# Fitting a minibinder to a Cupriavidus dioxygenase

A leucine sits at the start of a glutamate-rich loop on our target, a 2,4'-dihydroxyacetophenone dioxygenase family protein from Cupriavidus. It puts a greasy side chain right beside a strongly acidic stretch, and a 79-residue minibinder has to accommodate both. The structures here are all predictions, and every effect on binding is computed from them, with nothing measured.

Target sequence: MQVYSRKFHNPRGVQAAVNPLPPDARPDIFFGNLTDIDDIRWISQADGVSFLPLCLGVTQGYYVNLLRVRKSGVLSCHKHFGAVHAVVLKGRWFYLEHEEMYTEGSFIMEPPGETHTLVVPDDVPEMVTWFHAMAGYIYLEDGNIIGHEDVFTKLNAARRHYEENGLDQRDLDKLIR

Starting binder: LSPEEKEFVEEMAKDFVLIDDREEFKEAIRKQFLSRSEKKLGRKLTANEIWEISRALRALLREFRRKRGLDPSPDFSSN

The two are predicted to dock like this:
């Protein structure tokens, strides 16, 4: 918020109603530094590919997570059914279908229905990208559906990972919205 | 690019030059870019080769389309 020398105008003298959140409302989620997350917290999605959940919207059907890739080459071909927003935090990567190289600080919006083939350059040892994905996506191989991801596959994988590694499930529970 | 890679790029650009639809172009790339290049070269491409060869292909497509009086490629570069 910018502070101006003039006060804002309230022509009727009416204050905005203070409407406190009831106890039913879930609280804010906060991560102090996305670049400093313990390696044990990252959940394997595929060989060389992990995700870190930030928010699991299980009722509305979306997820926010970091994707970390520690291998180069062609990773996956996939089709999203909801919109995707992304910000590149580390490294770089591109889609075979497009001309742009996505580098640190890049913002990407993908409309629903896009099919993309993700590629990481050979000289990138690690990329990390923040993704907000609505709905989910299917994996494609030679035009065949070979799997899918959505908020529930992400949550199930995270719960198994936490159980297998002795991590506190309550840390995941607080990410569910 | 190697002489074989240049020959591949020219062959693919000739095949793709009349594609007018962005979705058709993306589908052609998905179906054919890796499979045809790897068959032509007898090996898998590295990620850096994929980047360089795909950029060369798009550049040549723009030239071929321009020579034919077509829109060079506003749709090939857009998201």

That leucine is the target's L96, and the binder's second helix lays I29 and F33 against it. On the same helix, K26 and R30 form salt bridges with the target's E114 and E97. The third helix brings I50 and W51 to the target's F94, and R58 and R62 to the acidic loop, while binder residues 46 to 48 hydrogen-bond to the target's D122.

Every swap is in the binder, and each mutant is compared with its parent, the best design up to that point.

## I29L

I29, on helix 2, rests against the target's L96. Swapping it for leucine is predicted to be harmless, with no clear gain, so the starting design remains the parent. L29 touches the same residue, as we might expect of an isomer with the same amount of nonpolar surface.

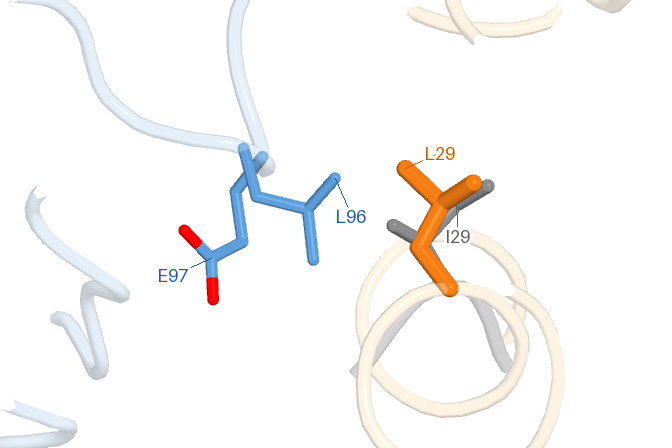
The I29L swap beside the target's L96 and E97, with the old side chain gray, the new one orange and target residues blue. Throughout, dashed lines are the polar contacts of just the one model drawn; only those that persist from model to model count as bonds in the text.

## I29Y and W51Y

This mutant puts tyrosine in place of both I29, the partner of L96, and W51, which spreads from helix 3 over the target's F94, E99, E100 and M101. Computed binding goes down. Y29 still meets L96, and the binder's R58 picks up the target's H98, but Y51 reaches only F94 and M101. The smaller ring probably covers this broad patch less well, though either swap could be responsible.

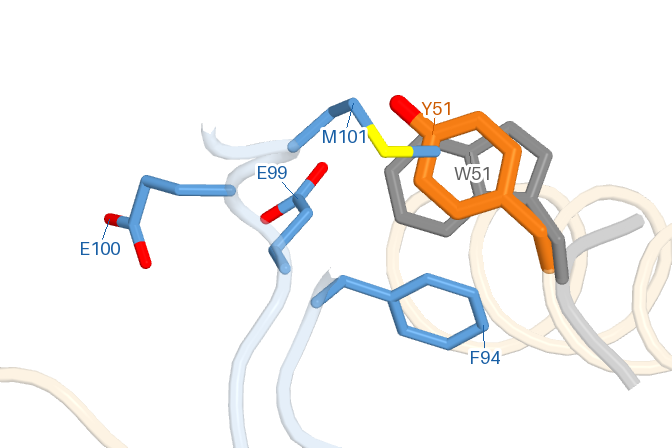
W51Y with the target's F94, E99, E100 and M101.

## F16M and A47G

F16, in helix 1, has no lasting contact with the target. A47, at the start of helix 3, touches the target's P121 and hydrogen-bonds to D122 through its backbone. The pair of swaps is predicted to improve binding, and this mutant becomes the parent.

M16 stays out of the interface. G47 gives up P121 but keeps the backbone bond, and the binder's I50 now reaches the target's V119. Removing a methyl group may let the helix settle closer, although we cannot separate that from an indirect effect of M16.

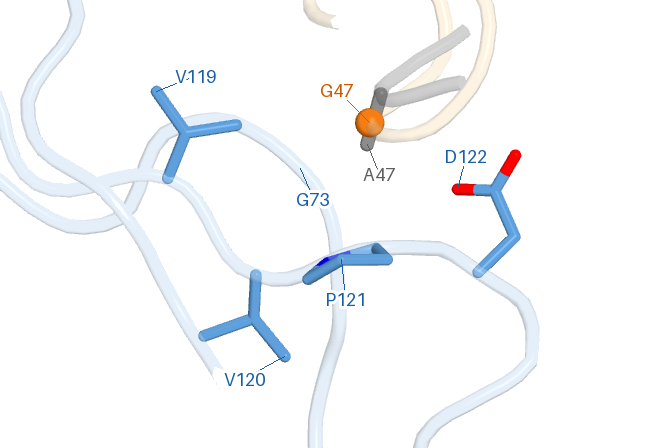
A47G near the target's G73 and V119 through D122.

## I50K

I50 now lies against the target's F94 and V119. With lysine there, the binder is less likely to bind, by the model. K50 keeps V119 and touches the target's V74, but loses F94. The target is acidic nearby, yet this particular spot is hydrophobic and probably a poor home for a charge.

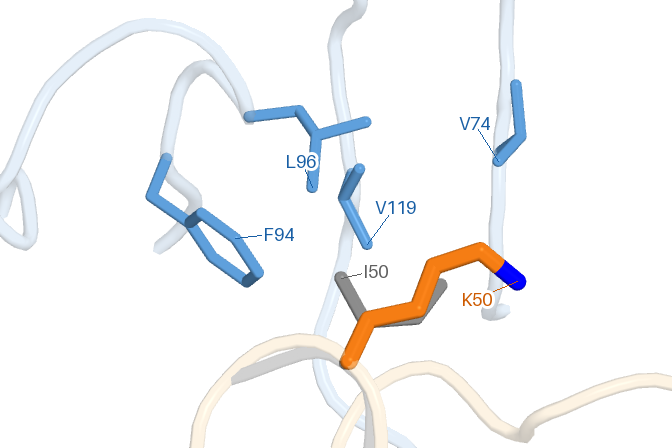
I50K among the target's V74, F94, L96 and V119.

## R30L

From helix 2, R30 forms a salt bridge with the target's E97, hydrogen-bonds to the backbone of T115, and touches both of these and C77. Leucine in its place is expected to reduce affinity sharply. L30 leans on L96 and E97 but can make neither polar bond, and nonpolar contact appears to be a poor substitute.

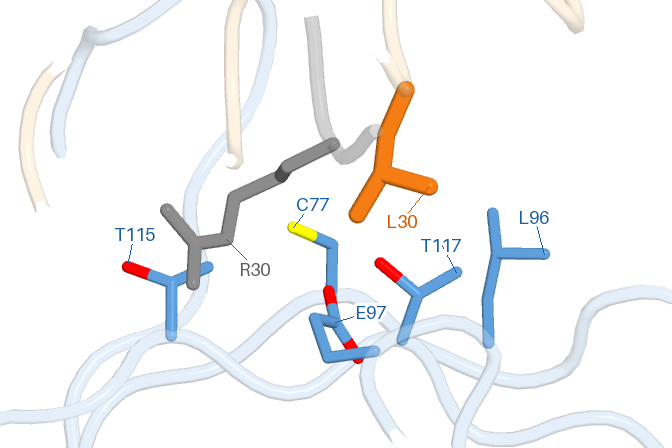
R30L with the target's C77, L96, E97, T115 and T117.

## F33I

F33, further along helix 2, also sits on the target's L96. Isoleucine leaves computed binding about where it was, and the parent keeps its phenylalanine. I33 preserves the contact, suggesting that L96 needs a nonpolar neighbor here but not necessarily a ring.

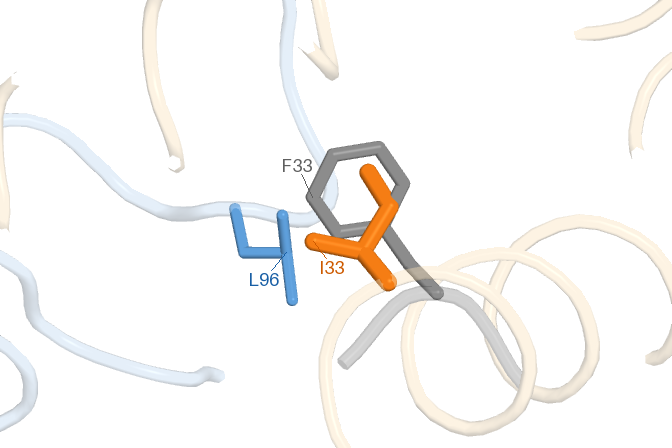
F33I beside the target's L96.

## I29L with M16 and G47 in place

The leucine swap is now made in the parent carrying M16 and G47, where I29 still touches the target's L96. This time it is predicted to be helpful, and it is carried forward. L29 keeps the same partner, while the binder's L34 loses its own contact with L96. That does not explain the gain. Leucine generally suits a helix better than isoleucine does, but given the earlier neutral result, any benefit may depend on the background.

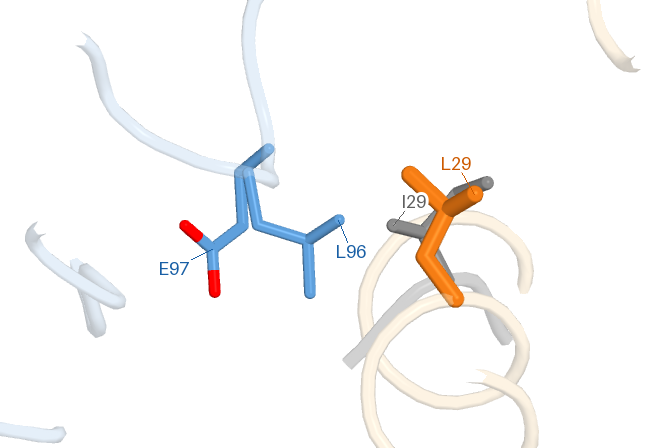
I29L next to the target's L96 and E97.

## P74V and D75V

The binder's P74 and D75 lie in its C-terminal tail, and neither holds a contact with the target. Turning both into valine makes no real difference to predicted binding, and the parent is unchanged. The valines find no steady partner either, so the extra nonpolar surface seems to go unused.

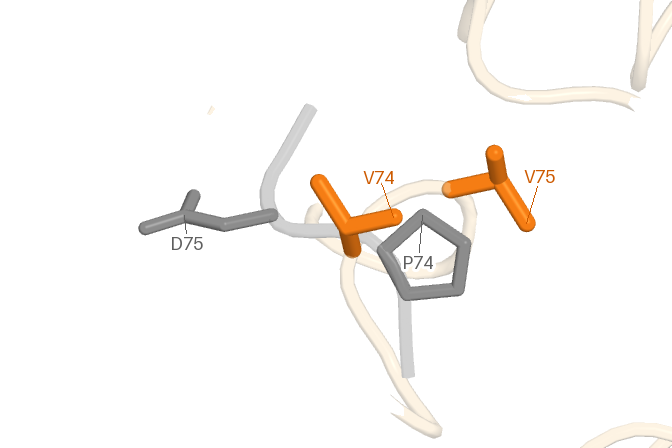
P74V and D75V, with the old binder laid onto the new pose and no target residue close enough to draw.

## S77I

S77 is further down the tail, likewise without a stable target contact. Isoleucine here is expected to enhance affinity, and the mutant takes over as parent.

I77 does not engage the target itself, but its neighbors now do. The binder's S78 makes a backbone-to-backbone hydrogen bond with the target's E99 and another bond to the same residue, and N79 hydrogen-bonds to H98. A beta-branched side chain favors an extended backbone, which may help lay the tail along the acidic loop.

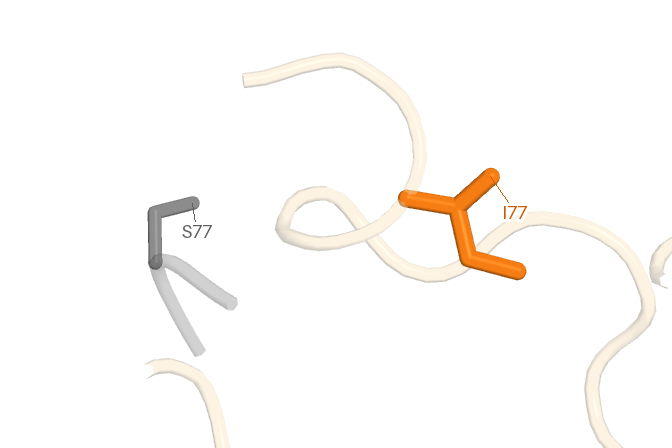
S77I, with the old binder laid onto the new pose and no target residue near enough to show.

## K26R

K26, on helix 2, lies against the target's E97 and pairs with E114. The arginine mutant is about as likely to bind, by the model, so lysine stays. R26 reproduces both interactions, and either positive side chain seems to serve.

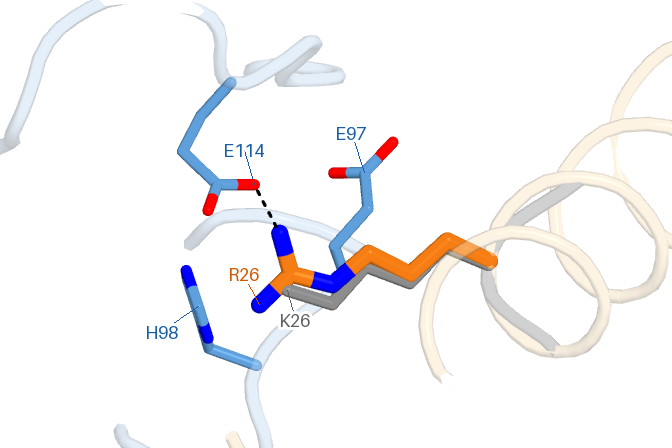
K26R with the target's E97, H98 and E114.

## N79Q

The binder's terminal residue, N79, rests on the target's H98 and hydrogen-bonds to it. Lengthening it to glutamine is predicted to impair binding. Q79 leaves H98 and pairs its backbone with that of E99, while S78 loses both of its bonds to E99. The extra methylene apparently shifts the tail out of register.

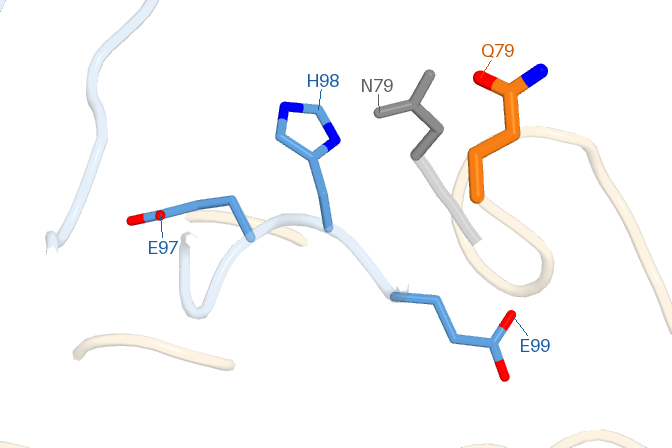
N79Q beside the target's E97, H98 and E99.

## F33Y and I50N

Two hydrophobic residues become more polar here: F33, which touches the target's L96, and I50, which touches F94 and V119. Computed binding goes down steeply.

Y33 stays on L96, but N50 only grazes the target's V74, F94, L96 and V119. Elsewhere, the binder's L34 trades T117 for L96, and T46 comes to rest on D122. A short amide among nonpolar residues is the likelier culprit, in line with I50K, but the tyrosine may contribute.

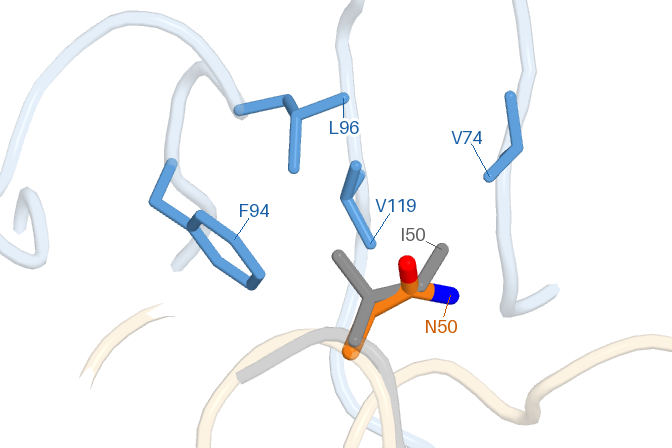
I50N surrounded by the target's V74, F94, L96 and V119.

## G47A and P74I

G47 hydrogen-bonds through its backbone to the target's D122, while the binder's P74 has no settled contact. Together these swaps are predicted to be very harmful.

A47 keeps the bond and regains P121, and I74 finds no partner. Meanwhile I50 loses V119, and S78 loses its bonds to E99. The V119 contact arrived with glycine and leaves with alanine, which suggests that the methyl group props the helix away. Both mutants carry a second swap, however, and I74 could be what unsettles the tail.

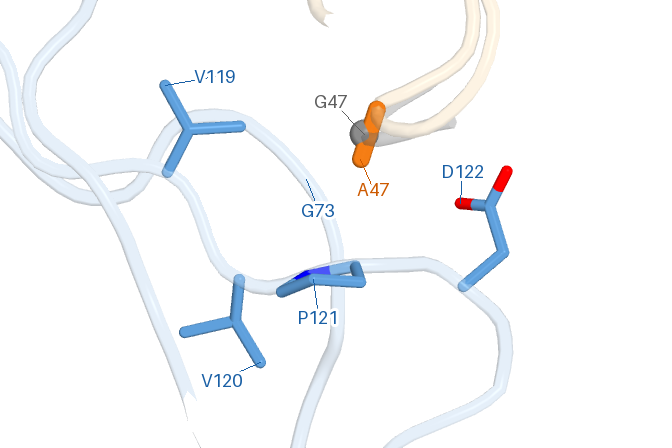
G47A against the target's G73 and V119 through D122.

## R55H and R62H

Both arginines on helix 3 face the target's E99, with R55 just brushing it and R62 forming a salt bridge. Two histidines in their place are expected to reduce affinity. H55 settles on E99 and hydrogen-bonds to its backbone, but H62 loses touch with the target, and the tail's bonds to E99 and H98 disappear. Histidine is shorter and mostly uncharged, so it probably suits this acidic loop less well, though we cannot apportion the loss between the swaps.

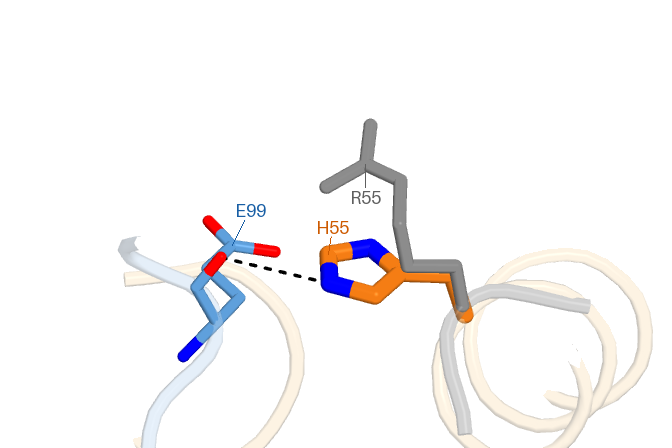
R55H beside the target's E99.

## R30K

In the current parent, R30 pairs with the target's E97, touches T115 and hydrogen-bonds to its backbone. The lysine mutant is far less likely to bind, by the model. K30 still touches T115, but both polar bonds are gone despite the conserved charge. Taken with R30L, this suggests that the site needs arginine's reach and its broad guanidinium group, which can serve two acceptors at once.

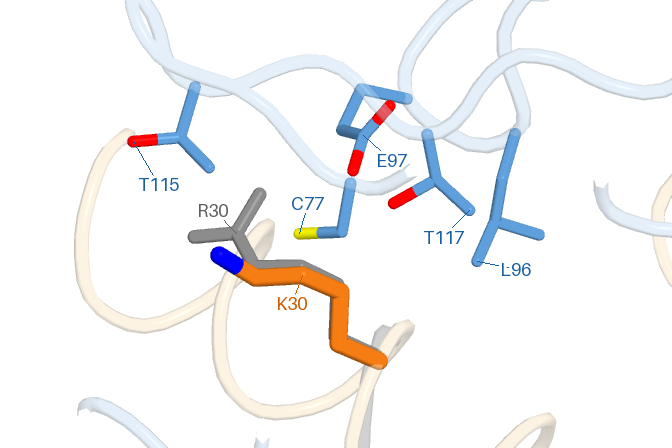
R30K with the target's C77, L96, E97, T115 and T117.

## E23G

E23, on helix 2, sits close to the target's E114, so two negative charges face each other. Glycine here is predicted to impair binding severely. The model cannot place this mutant with confidence, so there are no reliable contacts to interpret. Glycine may destabilize the helix that carries K26 and R30, outweighing any relief of repulsion, but that is conjecture.

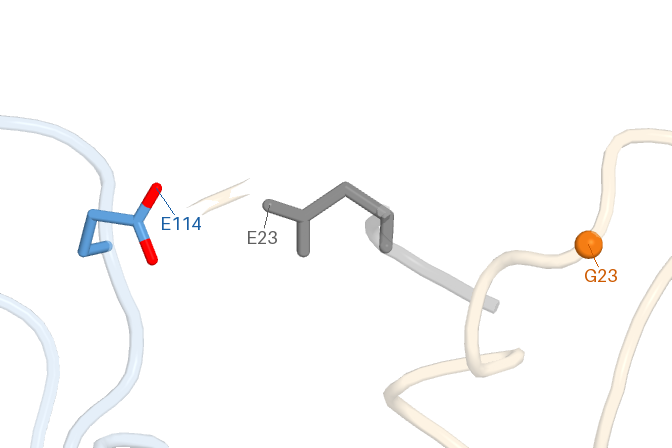
E23G near the target's E114, with the mutant laid onto the earlier design's pose.

## S78Q

S78 ties the tail to the target's E99 through its hydrogen bonds, including the backbone pairing. With glutamine, computed binding goes down. Q78 instead bonds through its backbone to H98, and the binder's R58 gains a salt bridge with E99. These apparently fail to make up for the close fit that a small serine allows.

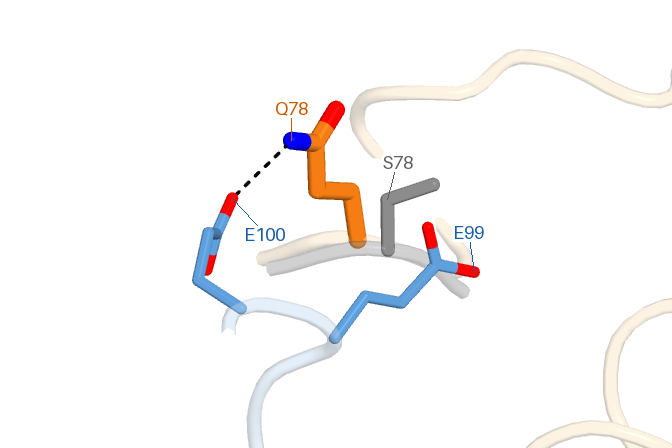
S78Q next to the target's E99 and E100.

## S54W

S54, on helix 3, makes only glancing contact with the target's L96. Tryptophan at this position is expected to reduce affinity greatly. W54 hydrogen-bonds to the L96 backbone, and N79 gains a contact with E99. However, R58 loses its bonds to the backbone of L96 and E97, and I50 loses V119. The bulky ring probably wedges the helix away from the target.

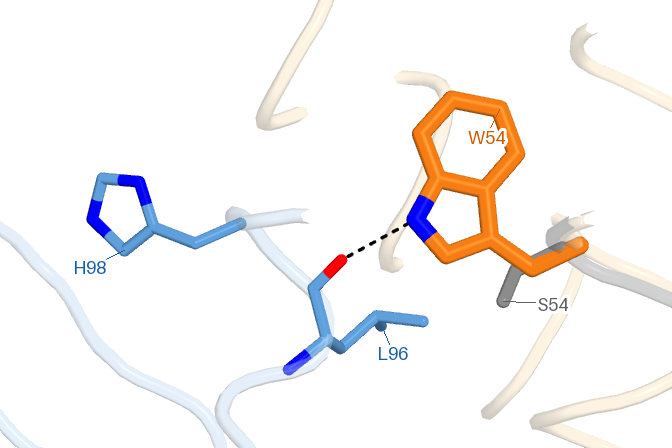
S54W beside the target's L96 and H98.

## The resulting design

The best design carries F16M, I29L, A47G and S77I. It has a confidently modelled interface and is predicted to bind far better than the starting binder.

Final sequence: LSPEEKEFVEEMAKDMVLIDDREEFKEALRKQFLSRSEKKLGRKLTGNEIWEISRALRALLREFRRKRGLDPSPDFISN

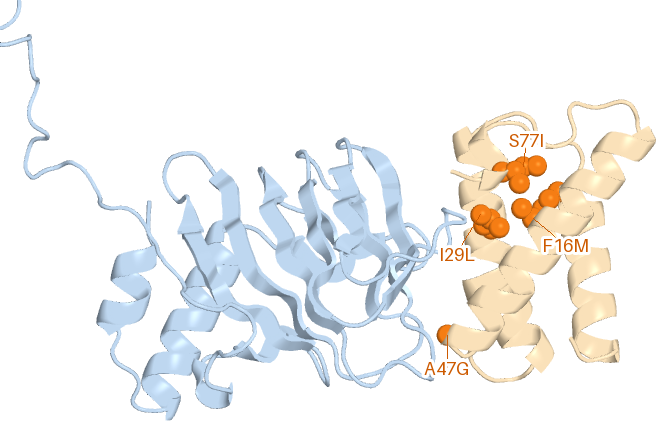
The whole final complex, with the target pale blue, the binder pale orange and the side chains that differ from the start as orange spheres.

## What this target wants

The predictions favor a hydrophobic center bordered by well-placed polar bonds. The target's L96 takes nonpolar side chains at binder positions 29 and 33, with some freedom of shape. F94 and V119 suit isoleucine at 50, and tryptophan at 51 spans F94 and E99 through M101. Glycine at 47 appears to allow a close approach near D122, though it is never tested alone.

Along the acidic edge, the models prefer arginine specifically at 30, for E97 and the T115 backbone, whereas lysine or arginine will do at 26, opposite E114. They also support keeping R58 and R62 on the acidic loop. In the tail, they favor isoleucine at 77, followed by the short, polar S78 and N79 against the target's E99 and H98.

The swaps to avoid, by the same predictions, are charged or polar residues at 50, a bulky ring at 54, glycine at 23, and glutamine at 78 or 79.